A protein surface that mixes oily side chains, exposed backbone and charged groups sets a binder a difficult problem: it must shield the hydrophobic parts from water without leaving the polar parts unpartnered. Here that surface belongs to a bacterial ABM domain-containing protein, and the binder is a nanobody. All structures and changes in binding are computer predictions, with nothing measured at the bench.

Target sequence: MYGLIGRMLSVDGQRDALLDLLLEGTGEMPGCVSYIVARDPKDPNGIWITEVWETQAHHMASLKLPAVQTTIAKARPIIAGFAERFETEPVLRS

Starting nanobody: QVQLVESGGGLVQAEGSLRLSCLVSGDAFSAYDVGWYRQAPGKQREFVARILIGGRIEYADSVRGRFTISKDNSKKTLYLQMGSLQPEDTAVYYCRLRNWLGYWGQGTQVTVSS

Residues are numbered sequentially along each chain, not by an antibody scheme. Every replacement is in the nanobody, and each mutant is made from and compared with the current lead, initially the starting design.

## Position 52

In CDR2, Leu52 grazes target Leu9, Ala80 and Gly81. What does p.Leu52Trp do?

Predicted affinity falls. The mutant cannot be placed reliably on the target, so its contacts are unknown, though the indole may be too bulky here.

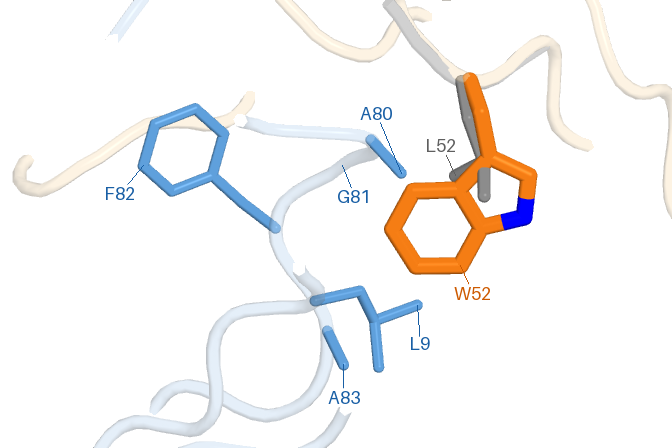
p.Leu52Trp overlaid on the lead's pose near target Leu9 and Ala80 to Ala83, with the old side chain gray, the new one orange and target residues blue. Only one of the repeated predictions is pictured each time, with dashes for its possible hydrogen bonds; the text follows the consensus of the predictions, so the two can differ.

## Positions 33 and 100

Asp33 in CDR1 rests on target Gly81 and Phe82 and hydrogen-bonds to the latter's backbone. Trp100 in CDR3 nestles among target Met8, Leu22, Leu63, Ile72, Ile79 and Phe82. How does p.Asp33Thr/p.Trp100Lys fare?

It is predicted to weaken binding, and no trustworthy complex emerges. A charge in hydrophobic surroundings and a disturbed hydrogen bond are both plausible, inseparable causes.

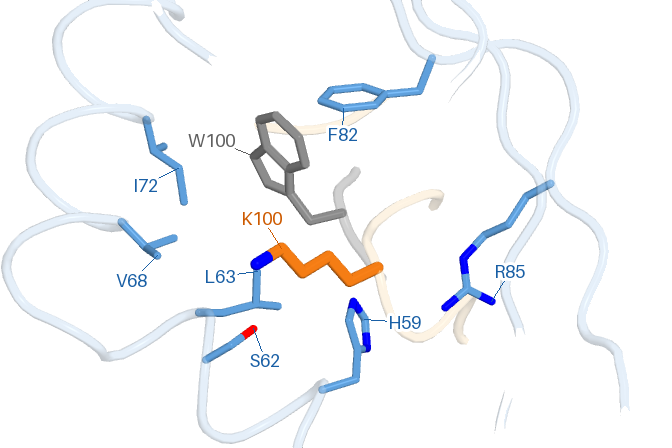
p.Trp100Lys overlaid on the lead's pose, with target Leu63, Ile72 and Phe82 among the residues drawn.

## Position 102

Gly102 in CDR3 only brushes target Arg85. What follows from p.Gly102Asp?

Predicted affinity rises sharply, and this mutant becomes the current lead. Asp102 lies against target Arg85 and forms a salt bridge, while the nanobody's Arg96 is no longer close to that like charge. Nanobody Ser30 and Ile53 also reach target Arg76, although Trp100 loses target Leu22. Better charge matching probably drives the gain.

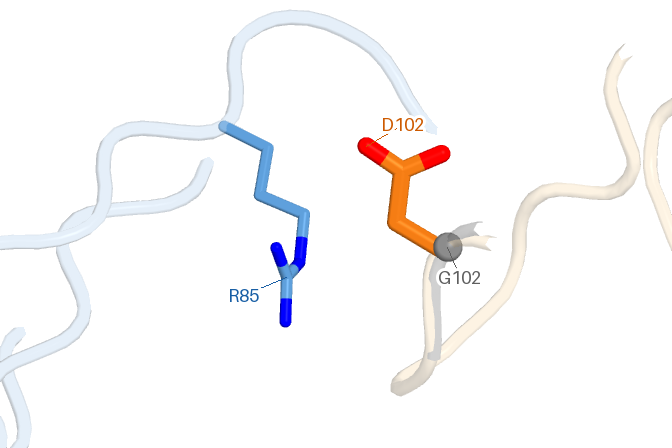
p.Gly102Asp beside target Arg85.

## Position 101

Leu101 leans on Met60 and Leu63 in a target helix. What is the effect of p.Leu101Pro?

It is predicted to be strongly deleterious, leaving no dependable binding geometry. Proline restricts the backbone and lacks leucine's reach, so it may distort CDR3 next to Trp100.

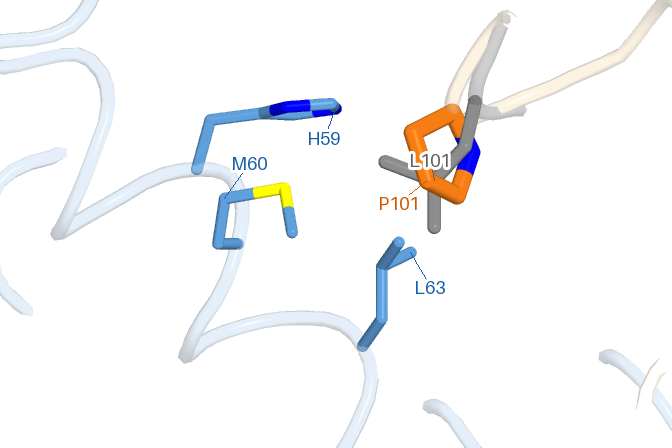
p.Leu101Pro overlaid on the lead's pose near target His59, Met60 and Leu63.

## Positions 98 and 99

Arg98 contacts target Phe82 and Arg85 and hydrogen-bonds to the backbone of target Ala83 and Glu84, with its positive charge near Arg85. Asn99 touches target Phe82. How does p.Arg98Leu/p.Asn99Gly compare?

The pair is predicted to strengthen binding, and both replacements are carried forward. Leu98 lies along target Phe82 to Arg85, Gly99 hardly meets Phe82, and nanobody Asp33 and Arg50 gain hydrogen bonds to the target's Ala83 backbone. Relief of charge repulsion may outweigh Arg98's lost bonds, but glycine's flexibility could also contribute.

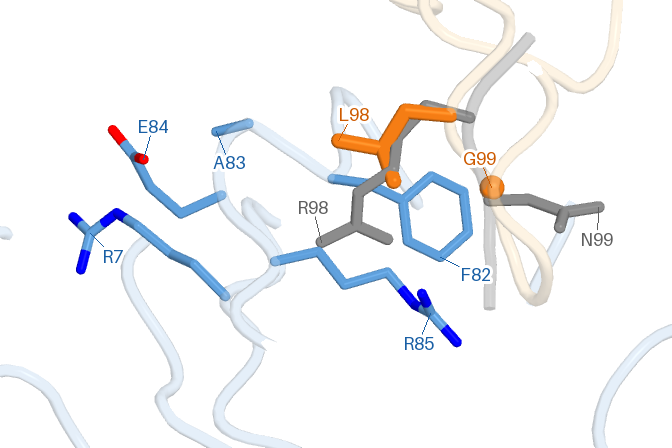
p.Arg98Leu/p.Asn99Gly with target Arg7 and Phe82 to Arg85.

## Positions 53 and 99

Ile53 contacts target Phe82 and shares a backbone hydrogen bond with target Ala80, while Gly99 skims Phe82. What comes of p.Ile53Trp/p.Gly99Ala?

Predicted affinity falls. Trp53 keeps those interactions and adds target Arg76 and Ile79, and Ala99 settles against Phe82, but nanobody Trp100 loses contact with target Leu22. Added bulk at either position may displace that tryptophan.

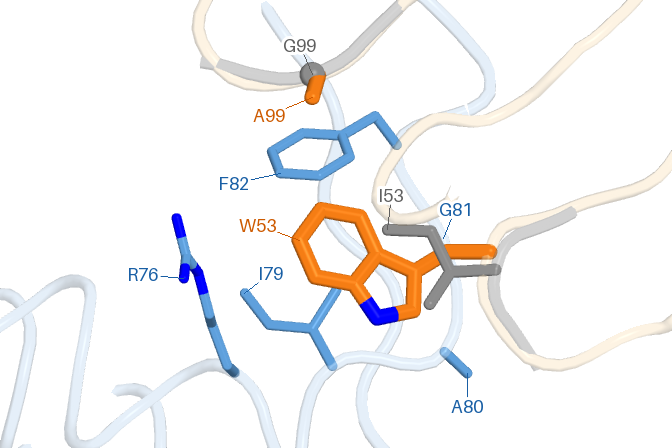
p.Ile53Trp/p.Gly99Ala with target Arg76 and Ile79 to Phe82.

## Positions 28 and 58

Neither Ala28 in CDR1 nor Glu58 in CDR2 touches the target consistently. What does p.Ala28Asp/p.Glu58Asp do?

It is predicted to be beneficial, and both replacements enter the current lead. Asp28 forms a salt bridge with target Arg76, whereas Asp58 still has no lasting contact. The new charge pair is the likelier explanation, although neither replacement is tested alone.

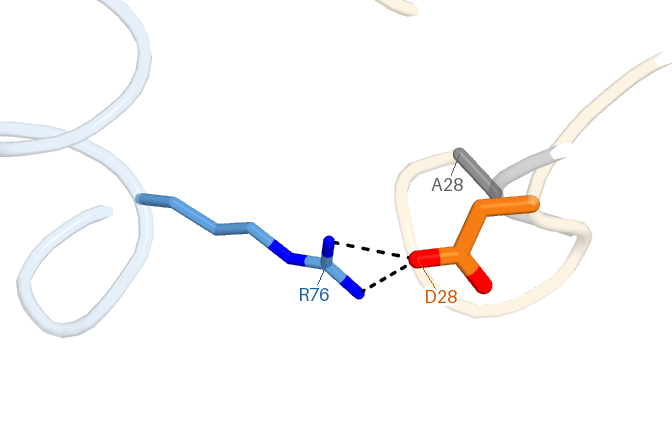
p.Ala28Asp beside target Arg76.

## Positions 33 and 101

Asp33 now hydrogen-bonds to the backbone of target Phe82 and Ala83 and rests on Gly81 and Phe82. Leu101 covers target Met60 and Leu63. How does p.Asp33Ser/p.Leu101Phe perform?

The mutant is predicted to weaken binding. Ser33 keeps its hold on target Phe82 but not Gly81 or Ala83, and nanobody Leu98 also loses Ala83. Phe101 retains leucine's partners. Serine may be too short to reach both backbone groups, though the phenylalanine could share the blame.

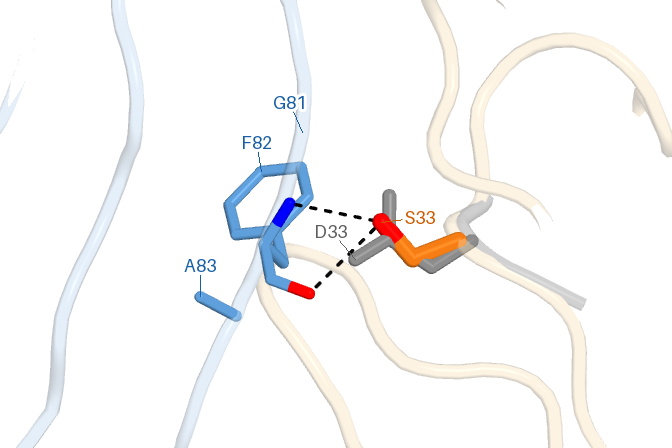
p.Asp33Ser with target Gly81, Phe82 and Ala83.

## Position 100

In the current lead, Trp100 sits among target Met8, Leu22, Ile72, Ile79 and Phe82. What happens with p.Trp100Arg?

Predicted affinity falls steeply. Arg100 touches target Leu63, Ile72 and Phe82 but misses Met8, Leu22 and Ile79. It probably fills the pocket poorly while bringing a charge into oily surroundings.

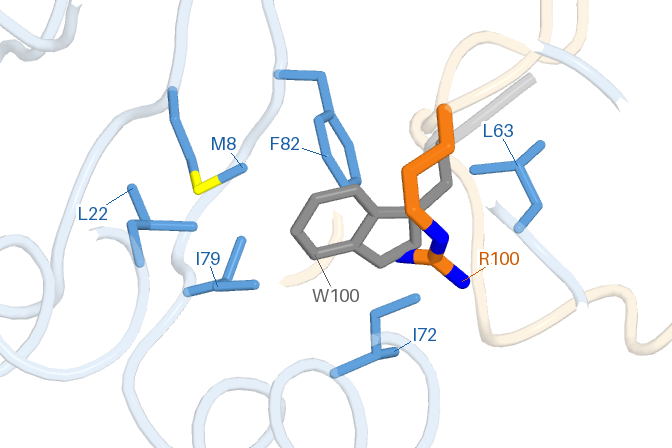
p.Trp100Arg among target Met8, Leu22, Leu63, Ile72, Ile79 and Phe82.

## Positions 30 and 101

Ser30 hydrogen-bonds to target Arg76, and Leu101 contacts target Met60 and Leu63. What does p.Ser30Gln/p.Leu101Met change?

The combination is predicted to be neutral, so the current lead stays. Gln30 has no persistent partner, while Met101 keeps both of leucine's. Methionine seems an adequate, flexible hydrophobic substitute.

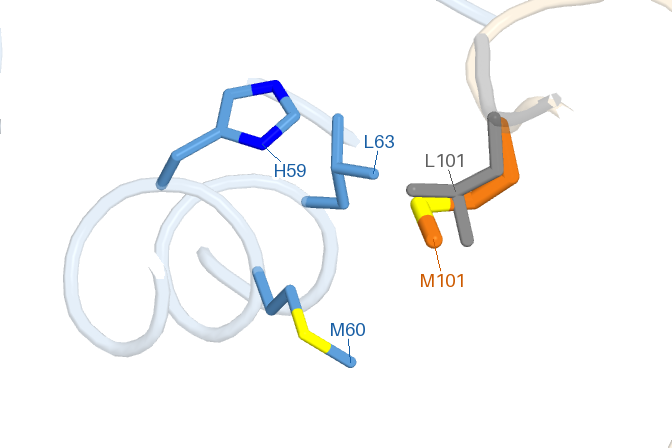
p.Leu101Met with target His59, Met60 and Leu63.

## Positions 58 and 98

Asp58 makes no regular contact, while Leu98 spans target Phe82 to Arg85. How does p.Asp58Glu/p.Leu98Ile fare?

It is predicted to be deleterious. Glu58 stays clear of the target, Ile98 retains only Phe82, and nanobody Asp33 loses its bond to target Ala83. Isoleucine branches closer to the backbone than leucine and may fit this stretch less well, though its effect is not isolated.

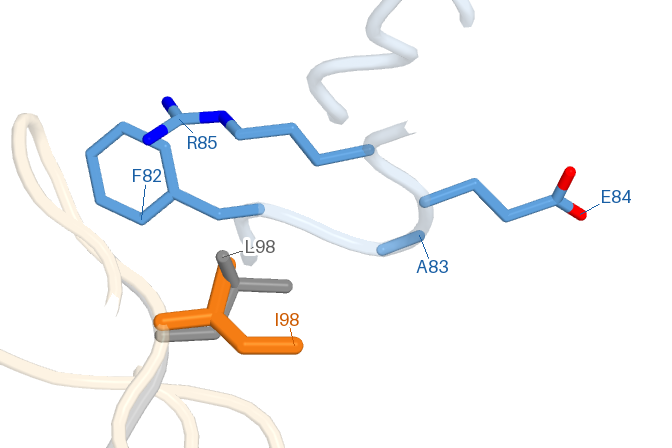
p.Leu98Ile with target Phe82 to Arg85.

## Positions 53 and 102

Ile53 touches target Phe82, and Asp102 lies against target Arg85. What results from p.Ile53Val/p.Asp102Glu?

Predicted affinity holds about level, and the pair is not kept. Val53 contacts target Ile79 and Ala80 instead, while Glu102 stays on Arg85 but nears the like charge of target Glu87. Both replacements preserve the chemistry, which may explain the tolerance.

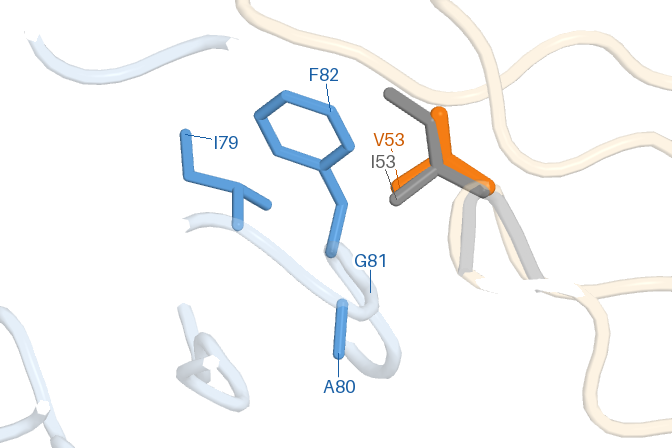
p.Ile53Val with target Ile79 to Phe82.

## Positions 30 and 33

Ser30 bonds to target Arg76, and Asp33 to the backbone of target Phe82 and Ala83. What does p.Ser30Asn/p.Asp33Phe do?

It is predicted to weaken binding greatly, with no credible docked arrangement. A phenyl ring is bulky and cannot replace aspartate's hydrogen bonds, making position 33 the main suspect.

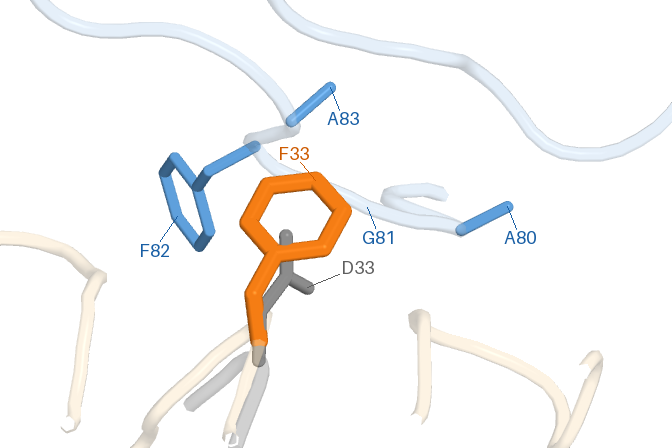
p.Asp33Phe overlaid on the lead's pose near target Ala80 to Ala83.

## Glycine at position 30

What happens when p.Ser30Gly removes the side chain from a residue that hydrogen-bonds to target Arg76?

Predicted affinity is essentially unchanged, as is the current lead. Gly30 merely grazes Arg76, suggesting that the bond contributes little, perhaps because water competes for it.

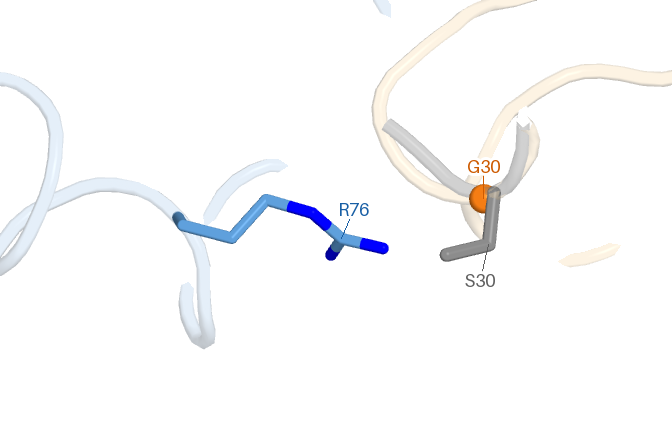
p.Ser30Gly beside target Arg76.

## Positions 31 and 101

Ala31 lightly touches target Arg76 and Phe82, and Leu101 rests on target Met60 and Leu63. How does p.Ala31Lys/p.Leu101Phe compare?

Predicted affinity falls. Lys31 lies against target Arg76, and Phe101 only skims target His59, Met60, Leu63 and Arg85. Neighboring positive charges, a poorly seated ring, or both could be responsible.

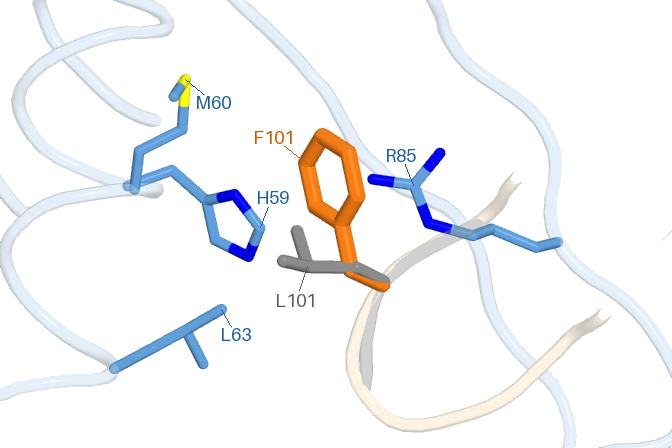
p.Leu101Phe with target His59, Met60, Leu63 and Arg85.

## Aspartate at position 30

Given Ser30's hydrogen bond to target Arg76, what is the effect of p.Ser30Asp?

It is predicted to be neutral and is not retained. Asp30 makes only glancing contact with Arg76. An opposite charge nearby seems insufficient without the geometry for a salt bridge.

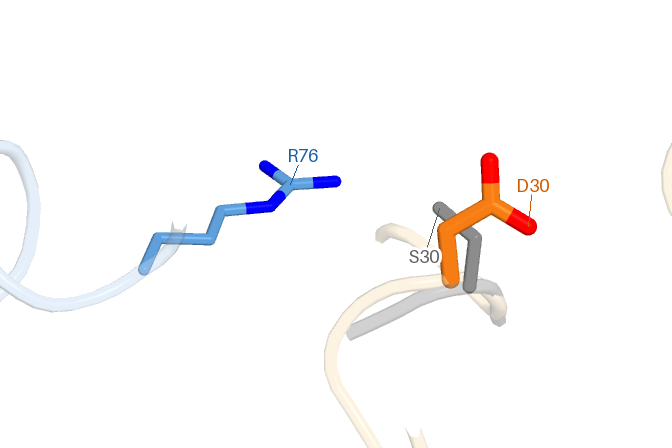
p.Ser30Asp beside target Arg76.

## Position 99

Gly99 has only marginal contact with target Phe82. What follows from p.Gly99Tyr?

The replacement is predicted to be strongly deleterious. Tyr99 contacts target Ile72 and Phe82, but nanobody Leu98 loses target Ala83. The contacts hardly explain so large a drop, though the ring may crowd or strain CDR3.

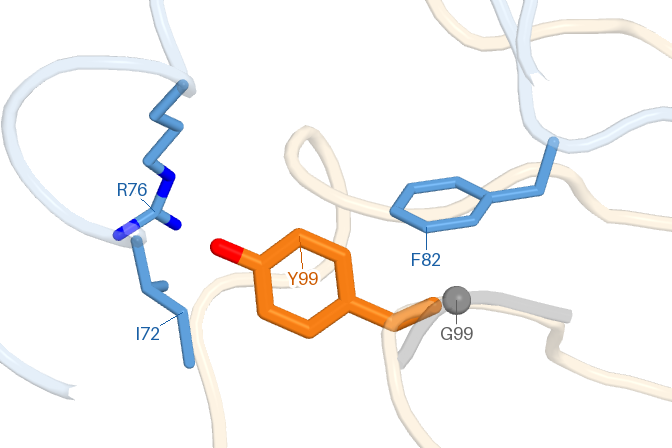
p.Gly99Tyr with target Ile72, Arg76 and Phe82.

## Positions 33 and 54

Asp33 bonds to the backbone of target Phe82 and Ala83, and the backbone of Gly54 to that of target Ala80. What comes of p.Asp33Tyr/p.Gly54Tyr?

Predicted affinity drops sharply, and the complex cannot be modelled with confidence. Either ring could obstruct the close approach that these hydrogen bonds require.

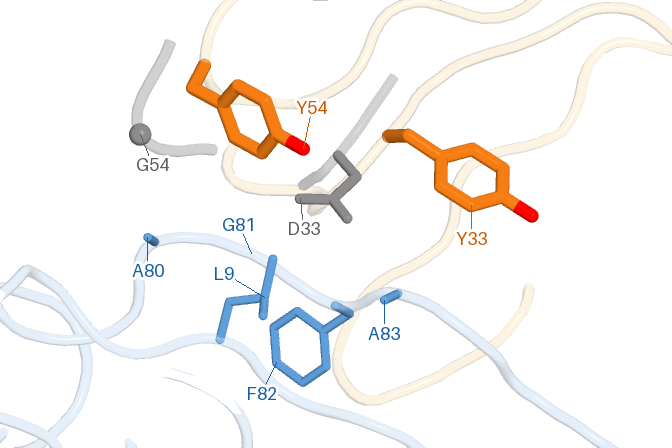
p.Asp33Tyr/p.Gly54Tyr overlaid on the lead's pose near target Leu9 and Ala80 to Ala83.

## Glutamine at position 30

With Ser30 bonded to target Arg76, what does p.Ser30Gln do on its own?

It is predicted to be neutral, leaving the current lead in place. Gln30 finds no stable partner, and nanobody Arg50 gains contact with target Ala83. This suggests that p.Leu101Met, earlier paired with it, is also roughly neutral.

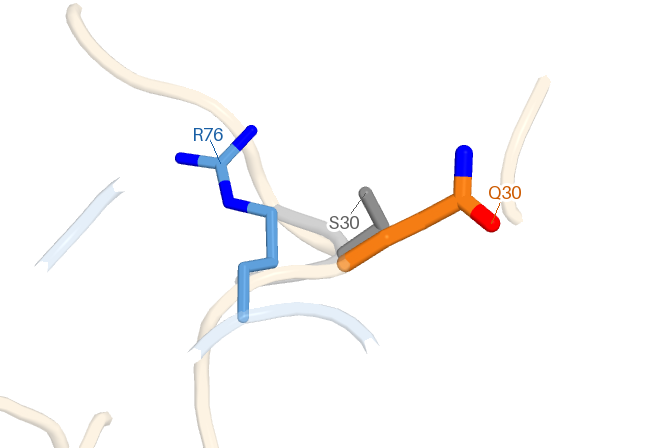
p.Ser30Gln beside target Arg76.

## What this target wants

The best design carries p.Ala28Asp/p.Glu58Asp/p.Arg98Leu/p.Asn99Gly/p.Gly102Asp. Its interface is modelled with confidence, and its predicted affinity is far above the starting design's.

Final nanobody: QVQLVESGGGLVQAEGSLRLSCLVSGDDFSAYDVGWYRQAPGKQREFVARILIGGRIDYADSVRGRFTISKDNSKKTLYLQMGSLQPEDTAVYYCRLLGWLDYWGQGTQVTVSS

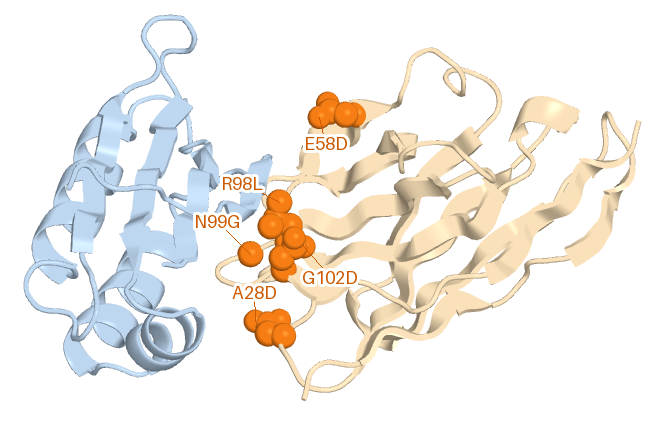
The final complex, with the target pale blue, the nanobody pale orange and side chains that differ from the start as orange spheres.

The predictions favor a hydrophobic center, with Trp100 in the target pocket formed by Met8, Leu22, Ile72, Ile79 and Phe82. Beside it, they favor leucine or methionine at nanobody position 101 against target Met60 and Leu63, leucine at 98 along target Phe82 to Arg85, and glycine at 99.

The target's backbone from Ala80 to Ala83 is met by hydrogen bonds from nanobody Asp33, Arg50 and Gly54, with a modest aliphatic side chain at 53 nearby. Its arginines appear to want acidic partners: nanobody Asp28 for Arg76, and aspartate or glutamate at 102 for Arg85. Nanobody position 30 tolerates varied side chains.

The predictions argue against a positive charge at 100, proline at 101 and large rings at 52 or 99. Less certainly, since these changes come in pairs, they disfavor replacing Asp33, rings at 53, 54 or 101, isoleucine at 98, and positive charges facing the target's arginines.